User: The target is glutamyl-tRNA(Gln) amidotransferase subunit E from Alphaproteobacteria, possibly a single domain: MRVPVSSEWVENMDTRTLVNQALKQAMKDKAAQRLTTLRLINAAIKDKEIAARGTDGETSIGDAEILAILGKMTKQRNESARAYEEGGRLDLAERELEEITIIEEFLPKQLDEEEIRAAVKAAVIETNAASIRDMGKVMGALKAKFTGQMDFGKVGPMVKDELCKDGGC

The starting minibinder has 69 residues: SEEEKKEKLDAIESAVNRTMIAALLIKRAIERDKSLSEEEKKALIKELGKVAQYILDQLKEEYDKIAAQ

In silico complex, binder last:
């Protein structure tokens, strides 16, 4: 039996390691649906790596790319679940939602709109942002803290609105 | 019996795997905690690593004792 020799493995954690360890345990547990979902995650990661090698040579993808893959997988399954619900196939919708639950184990908590608005306000205060000129500073702080937890394409307008409240446009 | 021994060894191996998964999920939760500074996150992750490693070392010791029987 192999165990790490020191605690450094915890400090060097990435999503690939978490997924690989979970896959290993799902095989031992014979948890069929969980195993199927983890294999799909692993396959999506490998597909992305193959595409990257064709562009940049032999390069493994980083943690941010893996989190983006997982986010896309949940979004696609949410759309399928909605379509199944509208089509009266609640059994299939439930199956999609169960897969989302498994995938979300590896994602950080997604912020809802109220949490995003609170985070934007806090980031404006934390960066001492006073005007639209500071938008880059605010977005940088949000990205450092919440990458993988919010859609920054949608958050940009919210930051602009917050900075404009006091006429900082 | 040899079957009982194998079951105990398999259970310890599963405990090791589950401990590692739990530690990594707790690390993820620490990294995303908006109430913590970067310095606090680093310190908590270091302490998490010490606790997790202590548990793994104890499980390894138990595994080796049973395997030697």
């Amino acid at each position: 039996m192999r165990v790490p020799v020191s605690s450094e493995w915890v400090e060097n954690m990435d999503t690939r390691t978490l997924v690989n360890q979970a896959l290993k345990q799902a095989m031992k547990d014979k948890a069929a649906q969980r195993l199927t979902t983890l294999r799909l995650i692993n396959a999506a990661i490998k597909d992305k790596e193959i595409a990257a090698r064709g562009t940049d040579g032999e390069t493994s993808i980083g943690d941010a790319e893996i989190l983006a893959i997982l986010g896309k997988m949940t979004k696609q399954r949410n759309e399928s679940a909605r379509a199944y619900e509208e089509g009266g196939r609640l059994d299939l919708a439930e199956r999609e939602l169960e897969e989302i639950t498994i995938i979300e184990e590896f994602l950080p908590k997604q912020l809802d709109e109220e949490e995003i608005r609170a985070a934007v306000k806090a980031a404006v205060i934390e960066t001492n942002a006073a005007s639209i000129r500071d938008m880059g500073k605010v977005m940088g702080a949000l990205k450092a803290k919440f990458t993988g937890q919010m859609d920054f394409g949608k958050v940009g307008p919210m930051v602009k609105d917050e900075l404009c409240k006091d006429g900082g446009c | 019996s040899e079957e009982e021994k194998k079951e105990k060894l398999d259970a310890i191996e599963s405990a090791v795997n589950r401990t590692m998964i739990a530690a990594l999920l707790i690390k993820r939760a620490i990294e995303r905690d908006k109430s913590l500074s970067e310095e606090e996150k680093k310190a908590l992750i270091k302490e998490l690593g010490k606790v997790a490693q202590y548990i793994l070392d104890q499980l390894k010791e138990e595994y080796d004792k049973i395997a030697a029987q």

What is the site like?

Reply: It spans the target's N-terminal segment, helices bearing Trp9, Leu18, Gln25 and Lys28, and a helix end and loop around Phe106. The starting binder has no reliably predicted placement. All structures and binding outcomes here are computational estimates, and none has been measured.

User: In the binder's first helix, M20F/L24A/K27G replaces residues with no established contacts. Does it strengthen binding?

Reply: No, predicted binding gets weaker. Ala24 and Gly27 offer less surface, and glycine can loosen a helix, but without a dependable pose the cause is unclear.

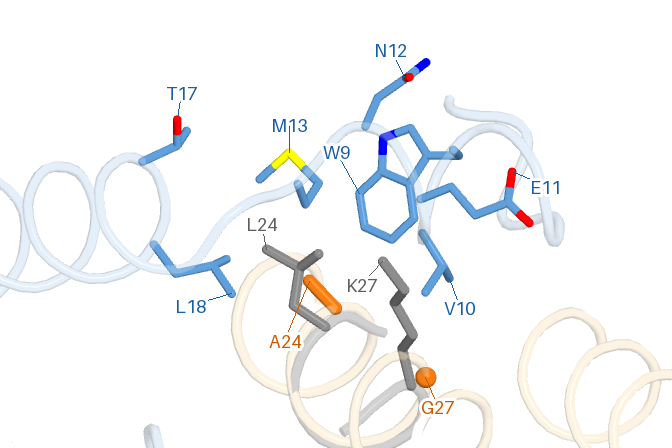
L24A and K27G near target Trp9, Met13 and Leu18, with old side chains gray, new ones orange and target residues blue. Throughout, dashed lines are the polar contacts of just the one model drawn; only those that persist from model to model count as bonds in the text.

User: Contacts are equally uncertain in the binder's second helix. Does I45W/L48A/Y63K there outperform the start?

Reply: No, it is predicted to underperform. Its placement stays unresolved, so contacts cannot explain why.

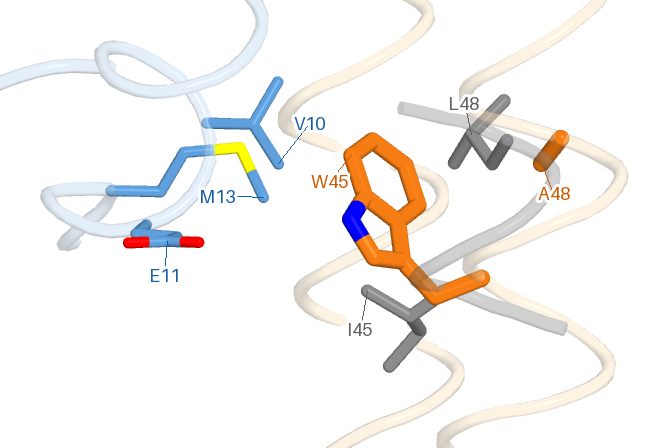
I45W and L48A with target Val10, Glu11 and Met13.

User: Binder Gln53, also in the second helix, has no assigned partner. Does Q53E give the target a stronger binder?

Reply: No, a weaker one in the prediction. It adds negative charge at similar length, and no clear pose emerges.

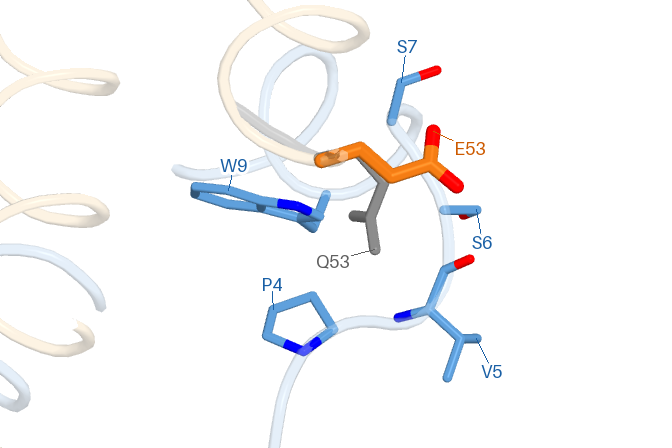
Q53E with target Ser7 and Trp9.

User: Binder Arg28, in the first helix, has no settled contacts. True or false: R28E weakens binding.

Reply: True, modelled binding weakens. The charge reversal leaves the placement too uncertain to suggest a reason.

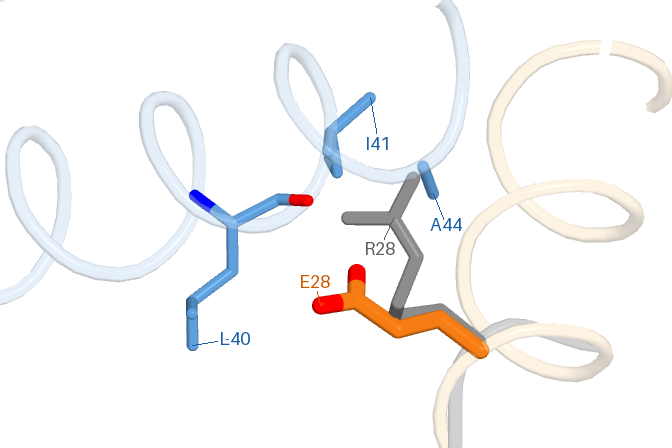
R28E near target Leu40, Ile41 and Ala44, with the old binder overlaid on the new pose.

User: Is K60Y, at a second-helix lysine with no defined contacts, an upgrade?

Reply: No, it is a predicted downgrade, again without a trustworthy pose. The start remains the running best.

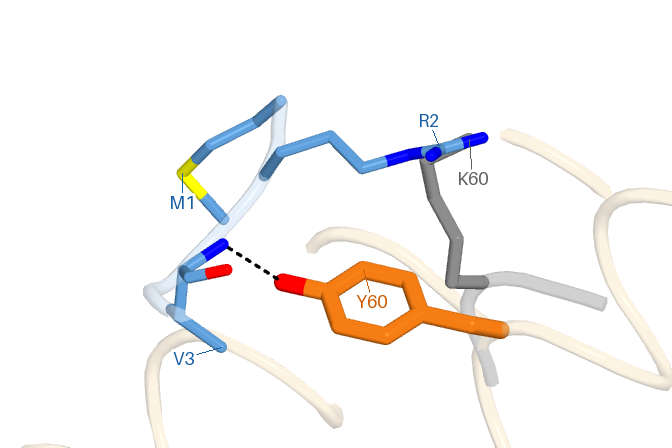
K60Y with target Met1, Arg2 and Val3.

User: Following Q53T, at that same unplaced glutamine, how does the binder compare?

Reply: It is predicted to bind better and becomes the running best. A definite pose appears, with binder Thr53 resting against target Ser7 and hydrogen bonding to target Trp9. Threonine's compact shape and hydroxyl probably suit this spot better than the longer glutamine or glutamate.

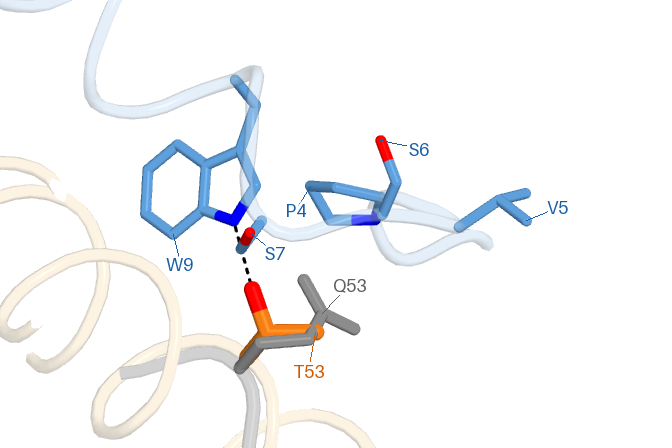
Q53T with target Ser7 and Trp9.

User: Binder Leu25, in the first helix, now lies against target Leu18. Does L25Q strengthen binding?

Reply: No, computed binding gets weaker, and the pose becomes uncertain. In this setting, the polar amide may give up a hydrophobic contact without compensation.

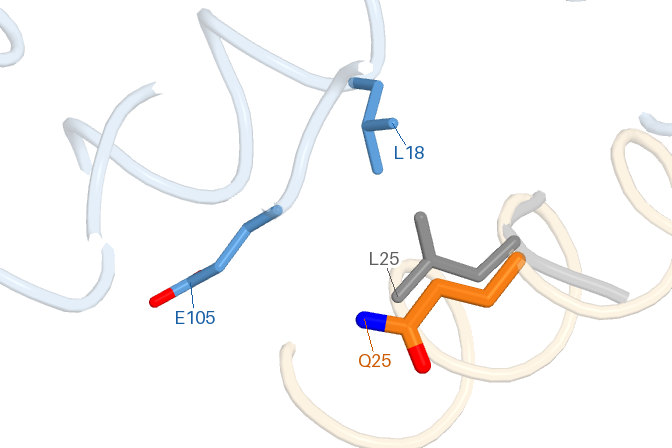
L25Q overlaid on the earlier pose, with target Leu18 and Glu105.

User: Binder Arg28 hydrogen bonds to the target's Thr15 and Phe106 backbone and touches its Pro108. Does the R28F mutant outperform the running best?

Reply: No, they are predicted to perform alike, so the change is not kept. Binder Phe28 meets target Asp14, Thr15 and Leu18. Binder Ala23 gains contact with target Trp9, while binder Glu31 nears the like-charged target Asp63. Gains and losses may cancel.

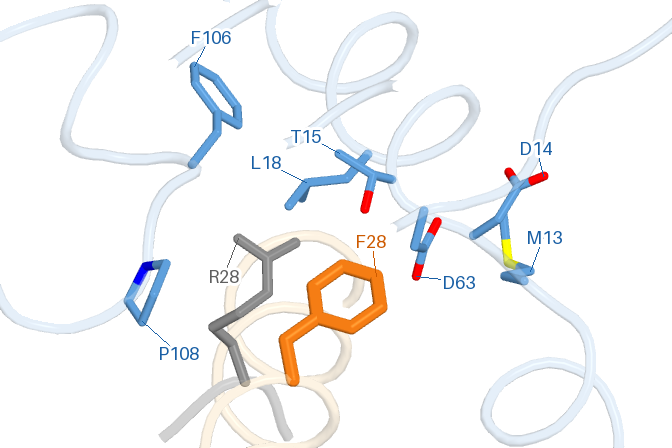
R28F with target Asp14, Thr15, Leu18, Phe106 and Pro108.

User: L25Q/R28F/D33N combines those two changes with one at binder Asp33, a loop residue without lasting target contact. Does the target get a stronger partner?

Reply: Yes, a stronger one by prediction, and all three changes carry forward. Binder Gln25 hydrogen bonds to the backbone of target Glu105 and Leu107, while binder Phe28 nestles against target Leu67, Phe106, Leu107 and Pro108. Binder Asn33 stays unengaged.

Elsewhere, binder Ile12 gains target Met1, and binder Ile21 gains target Phe106. Binder Asp10 loses a salt bridge to target Lys28, and binder Ser14 and Arg18 lose their hold on target Gln25. Neither L25Q nor R28F helps alone, so they may cooperate around the target's loop, though D33N could also contribute.

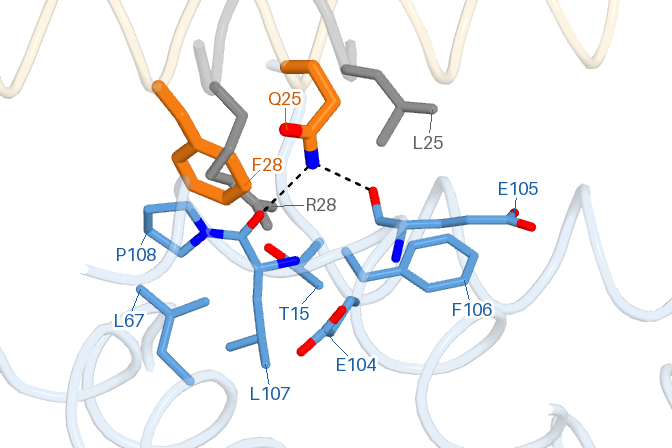
R28F and L25Q with target Leu67 and Glu105 through Pro108.

User: Binder Ser14, in the first helix, now only grazes target Gln25. True or false: S14N weakens binding.

Reply: True, it is expected to weaken. The asparagine merely brushes target Gln25 and Asp29, which does not explain the decline.

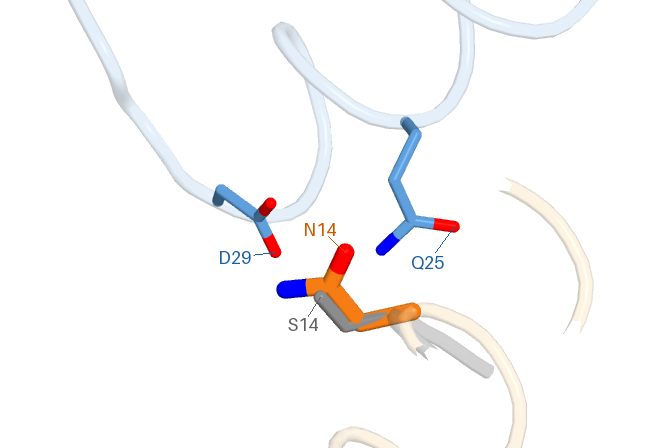
S14N with target Gln25 and Asp29.

User: Binder Asn17, in the first helix, leans on target Gln25. In the second, Lys50 skims target Ser7 and Thr53 engages target Ser7 and Trp9. Is N17L/K50E/T53Q an upgrade?

Reply: No, it is a large predicted downgrade, with no reliable pose. Undoing the helpful threonine is a plausible cause, but the other changes may share the blame.

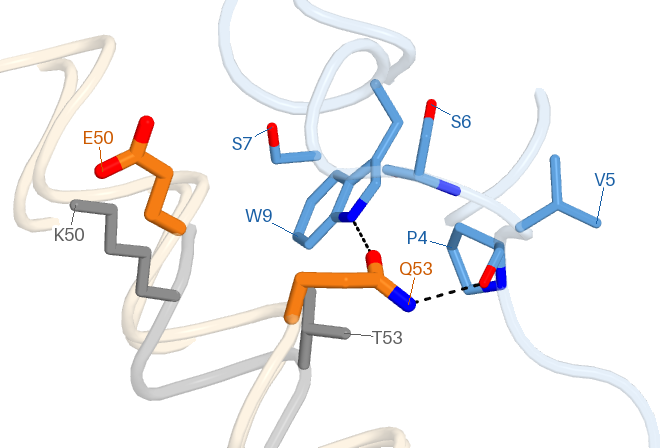
T53Q and K50E with target Ser7 and Trp9.

User: Following N17L alone, replacing the asparagine against target Gln25, how does the binder compare?

Reply: It is modelled to bind worse than the running best. Binder Leu17 reaches target Gln21, Ala22 and Gln25, but binder Ile21 loses target Phe106. Leucine may disturb the helix's seating beside these polar glutamines.

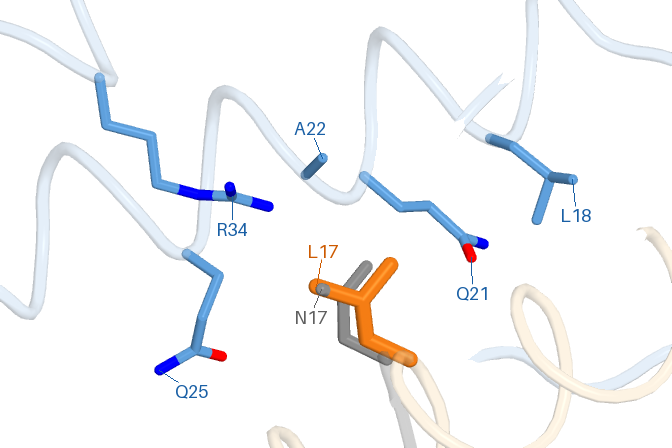
N17L with target Gln21, Ala22 and Gln25.

User: Binder Asp10 and Ser14, in the first helix, hardly reach target Gln25, while the binder's own Gln25 bonds to the target backbone. Does D10K/S14N/Q25L strengthen binding?

Reply: No, predicted binding gets far weaker, and the placement becomes unclear. Leucine's side chain cannot make those hydrogen bonds, the new lysine may repel target Lys28, and S14N is already unfavorable alone. Their shares cannot be separated.

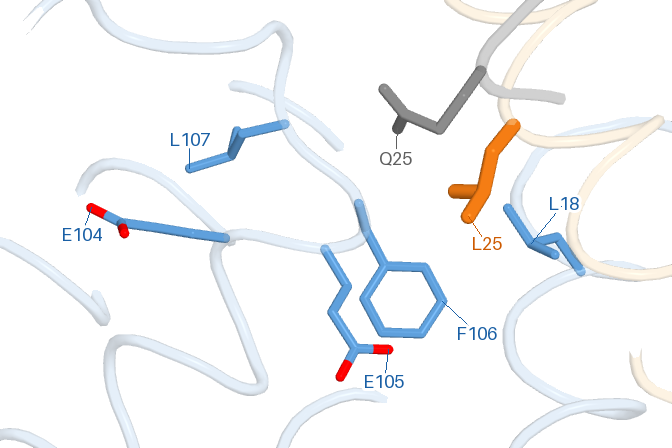
Q25L with target Leu18, Glu105 and Leu107.

User: Binder Met20 sits against target Pro4, Trp9 and Leu18. Binder Ala22, on the same helix, has no steady partner, and binder Lys50 grazes target Ser7. Does M20L/A22V/K50I outperform the running best?

Reply: No, it is predicted to underperform badly, with no settled pose. Branched leucine may fit less well than flexible methionine, and valine and isoleucine are poorer helix formers than the residues they replace. No change is isolated here.

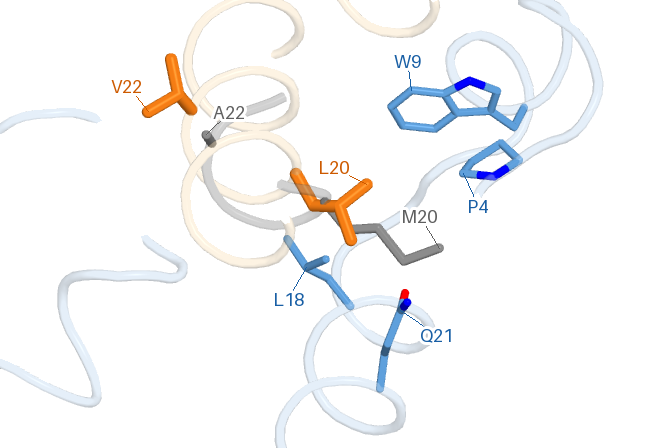
M20L and A22V with target Pro4, Trp9 and Leu18.

User: Binder Asp10 makes only glancing contact with target Gln25. Does D10L give the target a stronger partner?

Reply: Yes, a far stronger one in the prediction, and it becomes the running best. Binder Leu10 lies against target Lys28. With the earlier salt bridge already gone, leucine probably profits from the hydrocarbon stem of that lysine while removing a poorly paired charge.

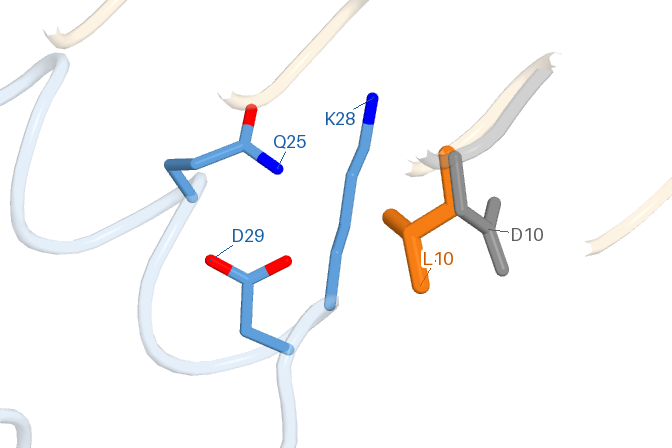
D10L with target Gln25, Lys28 and Asp29.

User: Binder Gly49, in the second helix, skims target Ser7 and Val10. Binder Asn17 still meets target Gln25, and binder Thr53 holds target Ser7 and Trp9. True or false: N17L/G49V/T53Y weakens binding.

Reply: True, computed binding weakens. The leucine touches target Gln21, Ala22 and Gln25, the valine meets target Val10, and the tyrosine keeps target Ser7 but lacks the bond to target Trp9. Binder Met20 trades target Pro4 for Val5 and Gln21, binder Ile21 gains target Leu18, and binder Ile12 and Val16 lose target Met1. This rearrangement seems to cost more than it adds.

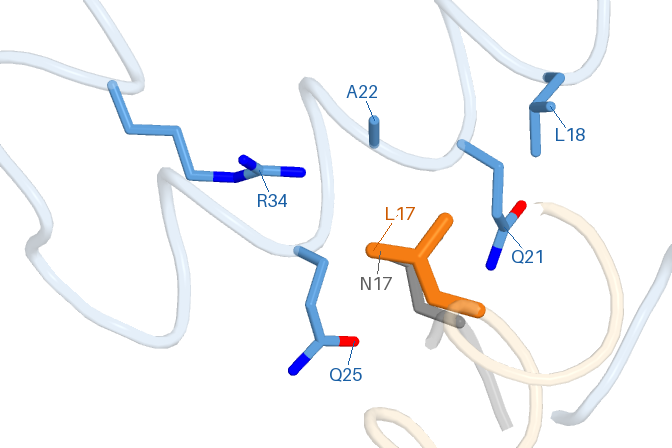
N17L with target Leu18, Gln21, Ala22 and Gln25.

User: Binder Glu13, in the first helix, touches target Met1 and forms a salt bridge with target Lys28. Binder Lys50 brushes target Ser7, and binder Lys60 lies along target Met1 and Val3. Is E13L/K50Y/K60L an upgrade?

Reply: No, it is a steep predicted downgrade, leaving no dependable pose. Losing the salt bridge and the long lysine beside the target's N-terminus could both matter, though neither is tested alone.

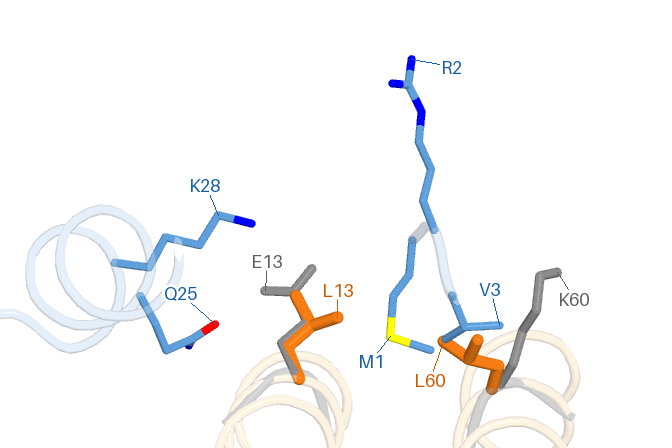
E13L and K60L overlaid on the earlier pose, with target Met1, Val3 and Lys28.

User: Binder Ala23, in the first helix, lightly touches target Trp9 and Met13. Following A23G, how does the binder compare?

Reply: It is expected to bind worse. The glycine retains only a faint contact with target Met13. Removing the methyl probably costs some packing and helix stability.

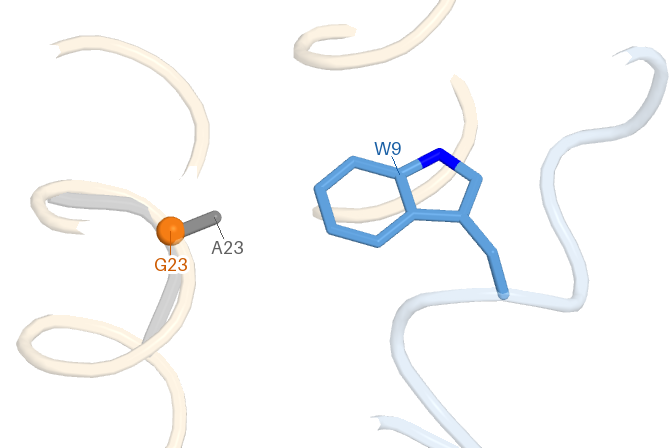
A23G with target Trp9.

User: Which design is best overall?

Reply: The one carrying D10L/L25Q/R28F/D33N/Q53T, which has a confidently modelled interface and is predicted to bind far better than the start: SEEEKKEKLLAIESAVNRTMIAALQIKFAIERNKSLSEEEKKALIKELGKVATYILDQLKEEYDKIAAQ

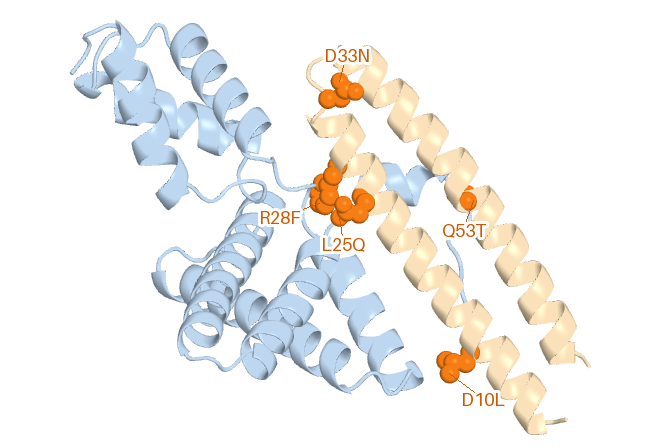
The whole final complex, with the target pale blue, the binder pale orange and side chains that differ from the start as orange spheres.

User: What does this target want from a binder?

Reply: The predictions favor a hydrophobic face edged with well-placed polar groups. On the binder's first helix, Met20, Ile21 and Leu24 cover the target's patch around Trp9, Leu18 and Phe106, while binder Ile12 and Val16 meet target Met1. On the second, Leu48, Ala52 and Leu56 cover the area around target Trp9 and Val10, and binder Lys60 and Tyr63 reach the target's N-terminus.

The clearest preferences are a small hydroxyl-bearing threonine at binder position 53, beside target Trp9, and a nonpolar leucine at position 10, against target Lys28, which also pairs with binder Glu13. An amide at binder position 25 and an aromatic ring at 28 are favored together, alongside Asn33, for engaging target Glu105 through Pro108.

In the binder, the predictions argue against glutamine or glutamate at 53, asparagine at 14, leucine at 17 and glycine at 23. Grouped changes that remove binder Glu13, Met20, Gln25 or Lys60 also fare poorly, so those residues are safest retained.